# Mutating a minibinder against a histidine phosphatase family protein

The target was a histidine phosphatase family protein from the Terrabacteria group, possibly a single domain of it. Its site combined charged loops with a partly nonpolar helical surface.

Target sequence: MAPRLEGCAASPPAQLDVSRLYLIRHAHAGDRLKWSGPDDARPLSEKGWRQARALVPLLAGEAFGAIASSPSLRCVQSVEPLATARHLAVEQDSRLLEGHDPDDTFAWLDARLTSESLVACTHGDIVPAVLELAAQAGAGLPEERRWPKGSTWVLERGERGWLRGQFLATPS

Starting minibinder, 74 residues: NADEELDMLSLARHRFSHKYKAYLGEKSPFYPLYKKAKDLLQSLLKKGMKEETKKEFEETFKELIERVEKEAGQ

The predicted pose of the binder on its target:
Amino acid sequence: MAPRLEGCAASPPAQLDVSRLYLIRHAHAGDRLKWSGPDDARPLSEKGWRQARALVPLLAGEAFGAIASSPSLRCVQSVEPLATARHLAVEQDSRLLEGHDPDDTFAWLDARLTSESLVACTHGDIVPAVLELAAQAGAGLPEERRWPKGSTWVLERGERGWLRGQFLATPS
Amino acid sequence: NADEELDMLSLARHRFSHKYKAYLGEKSPFYPLYKKAKDLLQSLLKKGMKEETKKEFEETFKELIERVEKEAGQ
């Protein structure tokens, strides 16, 4: 006697995967000119920590499988509360460093997004360059763009390329 | 403010580098000037907006643009 089959009669259709990049400029940090240590060790300010903690509720409804960050302490710290809340490690990568070639950064992000949504925390020179490269690669982006410290952009990549991006928020 | 200005300088250098990528390889006659401009911008990003370094970057970058655009016929 064959087993009885109940419920849906057909396999679900293949789903188109849309991966999302949550592109974050590190939160507020201390004044470079007043910092006496190595620049990559310059930490978040008190305001910066408030911004970092605010990422948790901001992204609570968002899905991603990994958190990447520039090795600079201010970037790592900006995503530490999120990483703790989501039980993910902060993956440090030098391609997110301030001053890195943004074509190389973009190519790396593009490759990562083919199979997973990603949070990437980086710097004020990299964020606008990645936005520009995504637009040149076909993403629908606002004509006027801003990227204050602590801000998050959401960019969407489908199977055939970049689709769109929008400014999500800057925690105050 | 200084952060916004650094962001715009970085974007300007990126747009130039992307547009003229074929002229800026290590064997290009423009490479020494390109590398100098890159290093000056990196100093501004790491050490903040120092006016002497900013002025030198702007002068170096302007010279680079003029030379590459002349070669490219633009």
């Amino acid at each position: 006697m064959a087993p009885r089959l109940e419920g849906c009669a057909a396999s679900p259709p293949a789903q188109l995967d849309v991966s999302r990049l949550y592109l974050i400029r590190h939160a507020h940090a201390g004044d470079r000119l007043k910092w006496s240590g190595p620049d990559d060790a310059r930490p978040l300010s008190e305001k910066g920590w408030r911004q970092a903690r605010a990422l948790v509720p901001l992204l609570a409804g968002e899905a991603f499988g990994a958190i990447a960050s520039s090795p600079s302490l201010r970037c790592v710290q900006s995503v530490e509360p999120l990483a703790t809340a989501r039980h993910l490690a902060v993956e440090q990568d030098s391609r997110l460093l301030e001053g890195h070639d943004p074509d190389d950064t973009f190519a790396w992000l593009d490759a990562r997004l083919t199979s997973e949504s990603l949070v990437a925390c980086t710097h004020g020179d990299i964020v606008p360059a990645v936005l520009e490269l995504a637009a040149q690669a076909g993403a629908g982006l606002p004509e006027e763009r801003r990227w204050p410290k602590g801000s998050t952009w959401v960019l969407e990549r489908g199977e055939r390329g970049w689709l769109r991006g929008q400014f999500l928020a800057t925690p105050s | 403010n200084a952060d916004e200005e650094l962001d715009m300088l970085s974007l300007a250098r990126h747009r130039f580098s992307h547009k003229y990528k074929a002229y800026l390889g290590e064997k290009s006659p423009f490479y020494p000037l390109y590398k100098k401009a890159k290093d000056l911008l990196q100093s501004l990003l790491k050490k903040g907006m120092k006016e002497e370094t900013k002025k030198e970057f702007e002068e170096t970058f302007k010279e680079l643009i003029e030379r590459v655009e002349k070669e490219a016929g633009q």

The binder met the site mainly through its first helix, with a smaller contribution from the second. All structures and binding outcomes here came from computation, not experiment. Each candidate was made from the incumbent, the best design so far, and compared with it.

## D7E and K47E

Binder Asp7, in the first helix, formed a salt bridge with target Arg25, lay against Gly124 and Trp147, and hydrogen-bonded to the latter. Binder Lys47, in a loop, only grazed target Arg32 and Leu33.

Model output for the pair: greatly impaired binding, with no reliable placement on the target. Glutamate kept the charge at position 7, but its extra methylene may have overshot a snug site. The charge reversal at position 47 could also have been responsible.

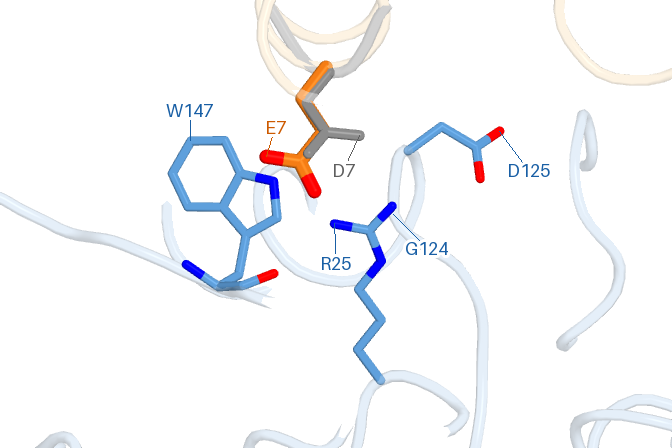
D7E overlaid on the incumbent's pose near target Arg25, Gly124 and Trp147, with the old side chain gray, the new one orange and target residues blue. The close-ups each come from a single predicted structure, whose polar contacts are dashed; the text goes by what most predictions agree on, which may be fewer bonds.

## L45N and K46H

In the binder's second helix, Leu45 made a backbone hydrogen bond to target Arg32 and rested on Glu98 and Asp125. Its neighbor Lys46 brushed target Arg32, Asp39 and Glu98.

When it came to these mutations, predicted binding got much worse, and the complex became uncertain. Asparagine offered less nonpolar surface than leucine, and histidine gave up most of the positive charge near acidic residues. Either could have mattered.

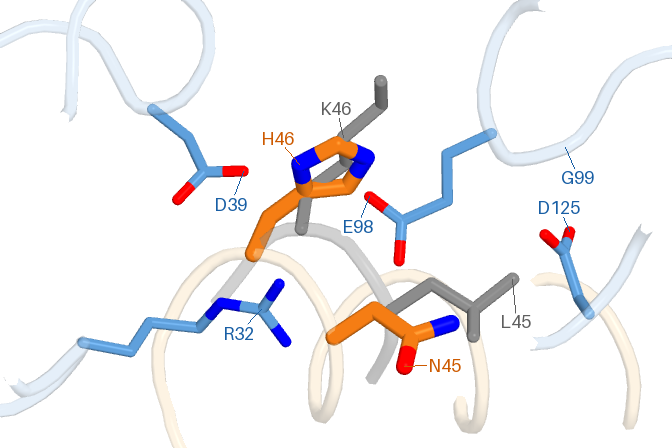
L45N and K46H near target Arg32, Asp39, Glu98 and Asp125.

## H18Q and K21R

Further along the first helix, binder His18 hydrogen-bonded to target Gln136, while binder Lys21 had no lasting contact.

These two polar mutations in the binder strengthened predicted binding, and the candidate became the incumbent. Gln18 hydrogen-bonded to target Asp103, and Arg21 formed a salt bridge with the same residue. Elsewhere, binder Asp3 gained a salt bridge to target Arg32 and binder Arg15 packed against target Glu132, while binder Leu45 lost its packing on target Asp125. An amide donor and a guanidinium group both suit a carboxylate, so engaging Asp103 plausibly helped, though neither mutation could be credited alone.

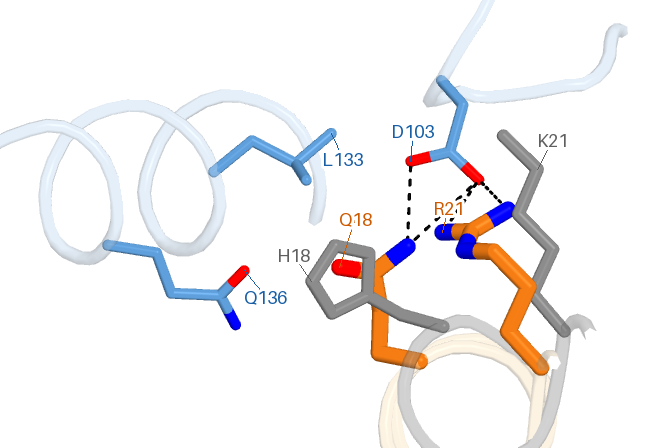
H18Q and K21R near target Asp103, Leu133 and Gln136.

## H14M

Binder His14, midway along the first helix, lay against target Pro102, Ala129 and Leu133.

Model output for H14M: severely impaired binding, without a dependable docked arrangement. Hydrophobicity alone was apparently not enough for this nonpolar patch. Flexible methionine lacked both the flat ring and the hydrogen-bonding NH of histidine.

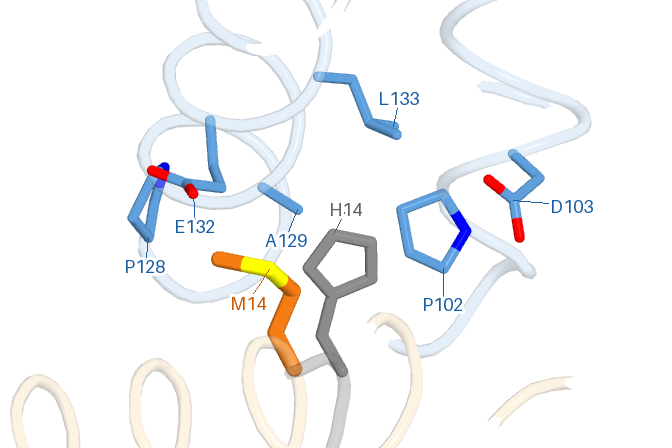
H14M near target Pro102, Ala129 and Leu133.

## H14N and Q42R

This candidate changed binder His14, on the same patch, together with Gln42, a second-helix residue in marginal contact with target Glu98 and Gly99.

With this pair, predicted binding fell sharply, and no trustworthy complex emerged. Asparagine could still donate a hydrogen bond but would cover less of the patch, again suggesting a role for the ring. The bulkier Arg42 may have contributed too.

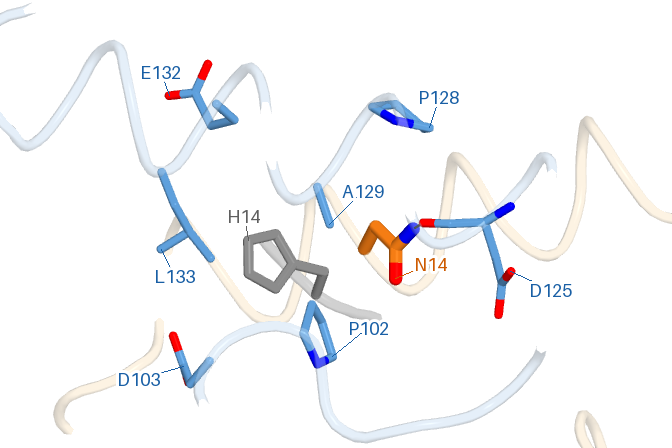
H14N near target Pro102, Ala129 and Leu133.

## L11K

Binder Leu11, one helical turn before His14, packed against target Pro128 and Glu132.

This charged mutation greatly weakened predicted binding and left the binder's position unresolved. Lysine might in principle have paired with Glu132, but the position seemed to need a branched, nonpolar group against the proline. Partly burying a charge there was probably costly.

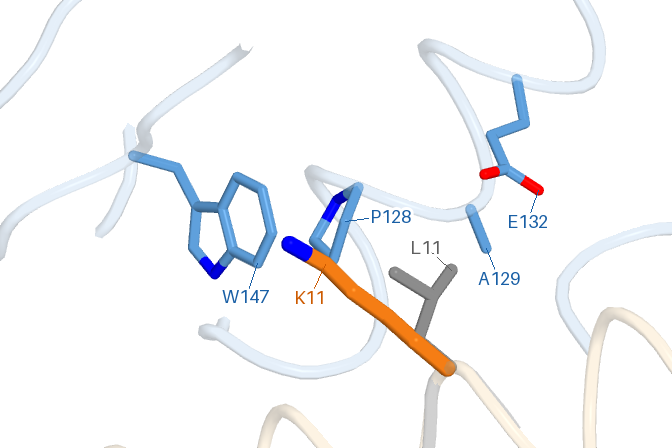
L11K overlaid on the incumbent's pose near target Pro128, Ala129 and Glu132.

## D3N

At the start of the first helix, binder Asp3 formed salt bridges with target Arg32 and Lys149.

Model output for D3N: heavily impaired binding, with no convincing fit. Asparagine nearly matches aspartate in size and shape, so the likeliest cause was the missing negative charge between two basic residues.

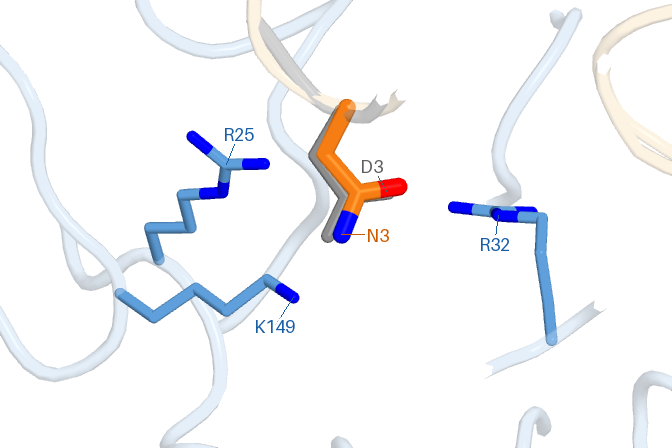
D3N overlaid on the incumbent's pose near target Arg25, Arg32 and Lys149.

## R21N

Binder Arg21 held a salt bridge to target Asp103.

As for R21N, predicted binding got far worse, and the docking could not be trusted. A short, neutral amide could not replace that ion pair. This was probably only part of the reason, since the starting design had docked without a steady contact from Lys21.

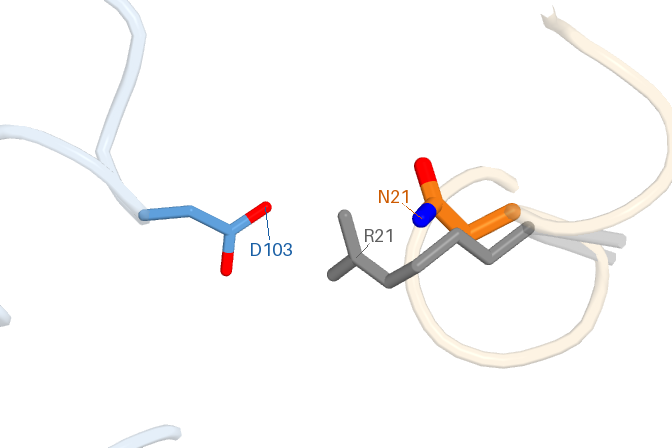
R21N overlaid on the incumbent's pose near target Asp103.

## S10K and R21M

Binder Ser10, in the first helix, sat against target Asp125, and binder Arg21 paired with target Asp103.

This double mutation weakened predicted binding by a wide margin, leaving no well-defined complex. Lysine may have been too large for the serine's place despite the acidic neighbor, while methionine kept much of arginine's length but none of its charge. The two effects could not be separated.

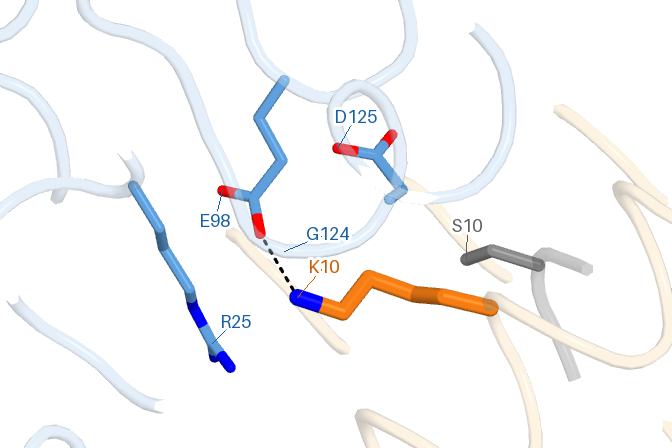
S10K near target Arg25, Glu98, Gly124 and Asp125.

## Q18E and Q42V

Binder Gln18 hydrogen-bonded to target Asp103, and binder Gln42 skimmed target Glu98 and Gly99.

Model output for the combination: strongly impaired binding, with an uncertain orientation. Glutamate would have replaced a hydrogen-bond donor with a negative charge facing Asp103, a likely repulsion. Valine, a poor helix former, may also have unsettled the second helix.

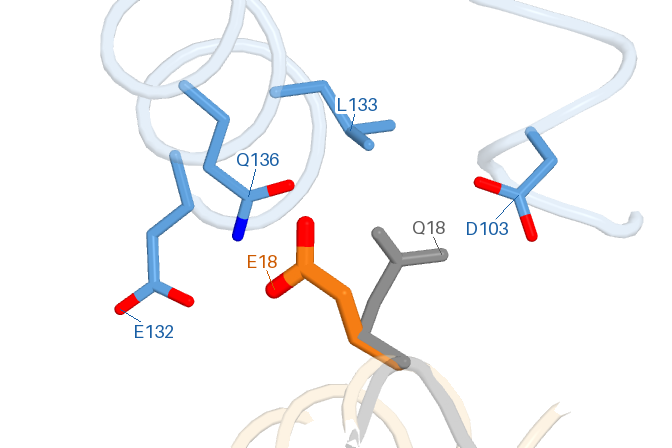
Q18E overlaid on the incumbent's pose near target Asp103, Glu132 and Gln136.

## Q18Y

Here binder Gln18, the hydrogen-bond partner of target Asp103, was changed alone.

In the case of Q18Y, predicted binding dropped steeply, and no credible binding mode remained. Tyrosine can donate a hydrogen bond, but its hydroxyl sits at the end of a long, rigid group. It perhaps fitted poorly where the smaller histidine and glutamine had both found partners.

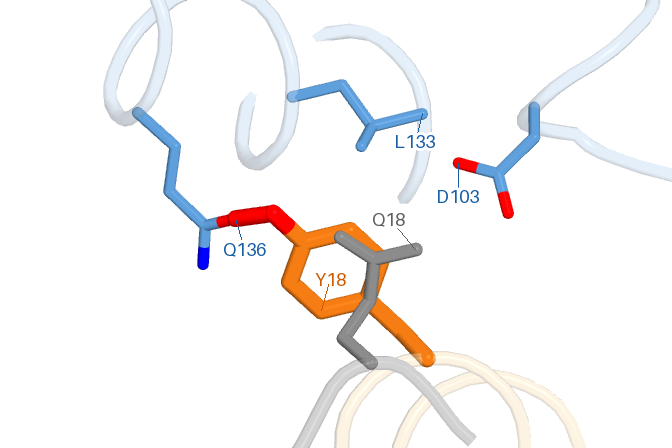
Q18Y near target Asp103, Leu133 and Gln136.

## R21F

This candidate returned to binder Arg21 and its salt bridge with target Asp103.

The aromatic mutation markedly weakened predicted binding, and the binder had no clear placement. Phenylalanine offered nothing to a carboxylate. Like asparagine and methionine, it also removed the positive charge that lysine and arginine shared, which may have been useful near this acidic surface.

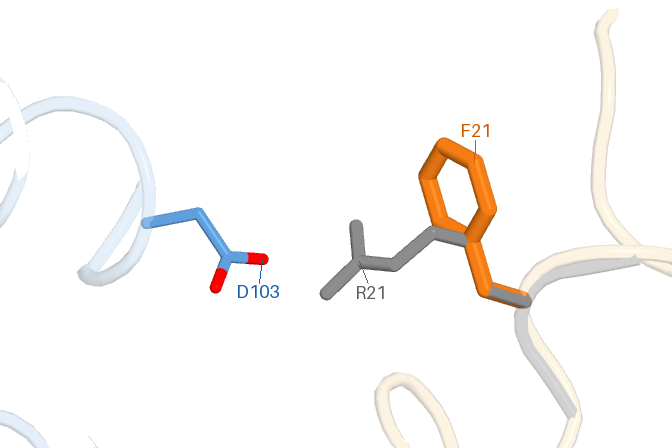
R21F overlaid on the incumbent's pose near target Asp103.

## D7M

Binder Asp7 still paired with target Arg25, touched Gly124 and Trp147, and hydrogen-bonded to the tryptophan.

Model output for D7M: drastically impaired binding, without a reliable interface. Methionine could not form the salt bridge and, like glutamate, was longer than aspartate. Both candidates were consistent with a need for a short acidic side chain, although only this one isolated the position.

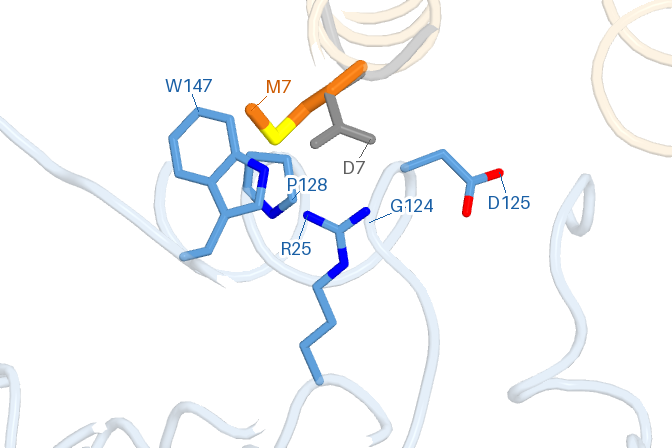
D7M overlaid on the incumbent's pose near target Arg25, Gly124 and Trp147.

## L11K and Q42L

Binder Leu11 rested on target Pro128 and Glu132, while binder Gln42 lay at the fringe of target Glu98 and Gly99.

When it came to this pairing, predicted binding got much worse, and the complex was poorly determined. L11K had done the same alone, so the result showed only that Leu42 did not rescue it.

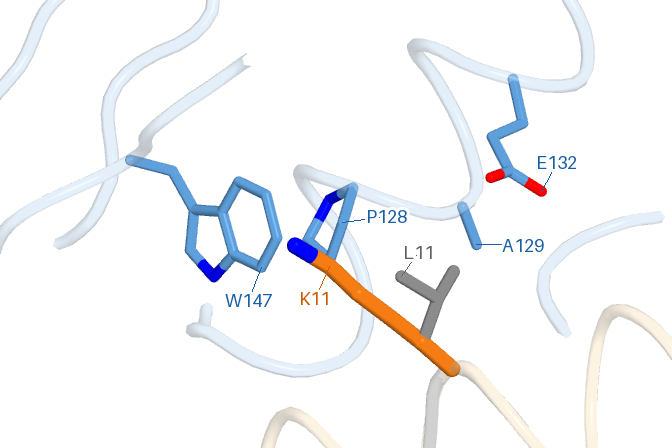
L11K overlaid on the incumbent's pose near target Pro128, Glu132 and Trp147.

## H14W

Binder His14 still occupied the patch formed by target Pro102, Ala129 and Leu133.

This aromatic mutation greatly strengthened predicted binding, and the candidate became the incumbent. Trp14 kept all three contacts, extended onto target Glu132 and hydrogen-bonded to Asp103. The indole probably succeeded by combining a broad, flat face with an NH donor, which neither methionine nor asparagine could do.

The rest of the helix adjusted. Binder Ala2 gained contact with target Leu33, and binder Arg15 lost its packing on target Glu132 but kept the salt bridge. Binder Asp7 gave up target Trp147, hydrogen-bonded to the backbone of Asp125 and moved near the like-charged Glu98.

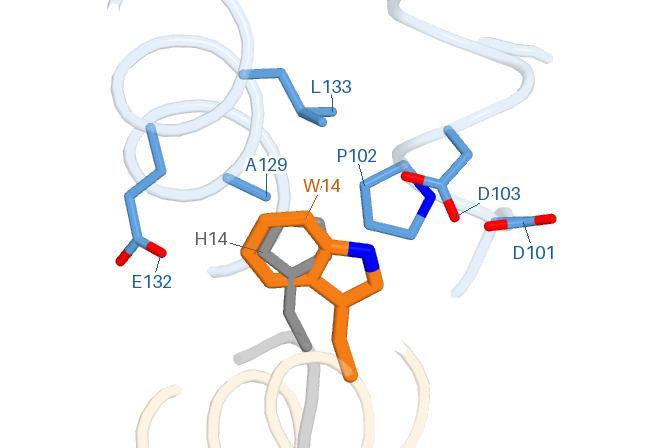
H14W near target Pro102, Asp103, Ala129, Glu132 and Leu133.

## The resulting design

The best design carried H14W, H18Q and K21R. Its interface was modelled with confidence, and its predicted binding was far better than that of the start.

Final sequence: NADEELDMLSLARWRFSQKYRAYLGEKSPFYPLYKKAKDLLQSLLKKGMKEETKKEFEETFKELIERVEKEAGQ

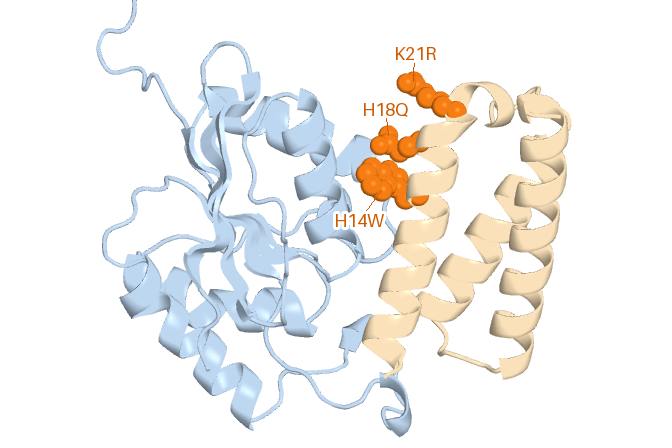
The final complex, with the target pale blue, the binder pale orange and side chains that differ from the start shown as orange spheres.

## What the target wanted from a binder

The predictions favored a helix with acidic residues at one end, nonpolar packing in the middle and hydrogen-bond donors beyond. Binder Asp3 supplied negative charge for target Arg32 and Lys149, and the short Asp7 paired with target Arg25. Binder Leu11 covered target Pro128 and Ala129. The largest gain came from Trp14, which spread over target Pro102, Ala129 and Leu133 while reaching Asp103.

Binder Gln18 bridged target Asp103 and Gln136, and binder Arg15, never varied, paired with target Glu132. Positive charge was favored at binder position 21, although the Arg21 salt bridge was absent from the final model, leaving its role uncertain. In the second helix, binder Gln42, Leu45 and Lys46 met target Gly99, Glu98 and Asp40 respectively, but none was tested alone.

The predictions argued against neutralizing binder positions 3, 7 or 21, putting lysine at 11, removing the ring at 14 or placing tyrosine at 18. Evidence against glutamate at 7 or 18 and lysine at 10 was weaker, because each came with a second mutation.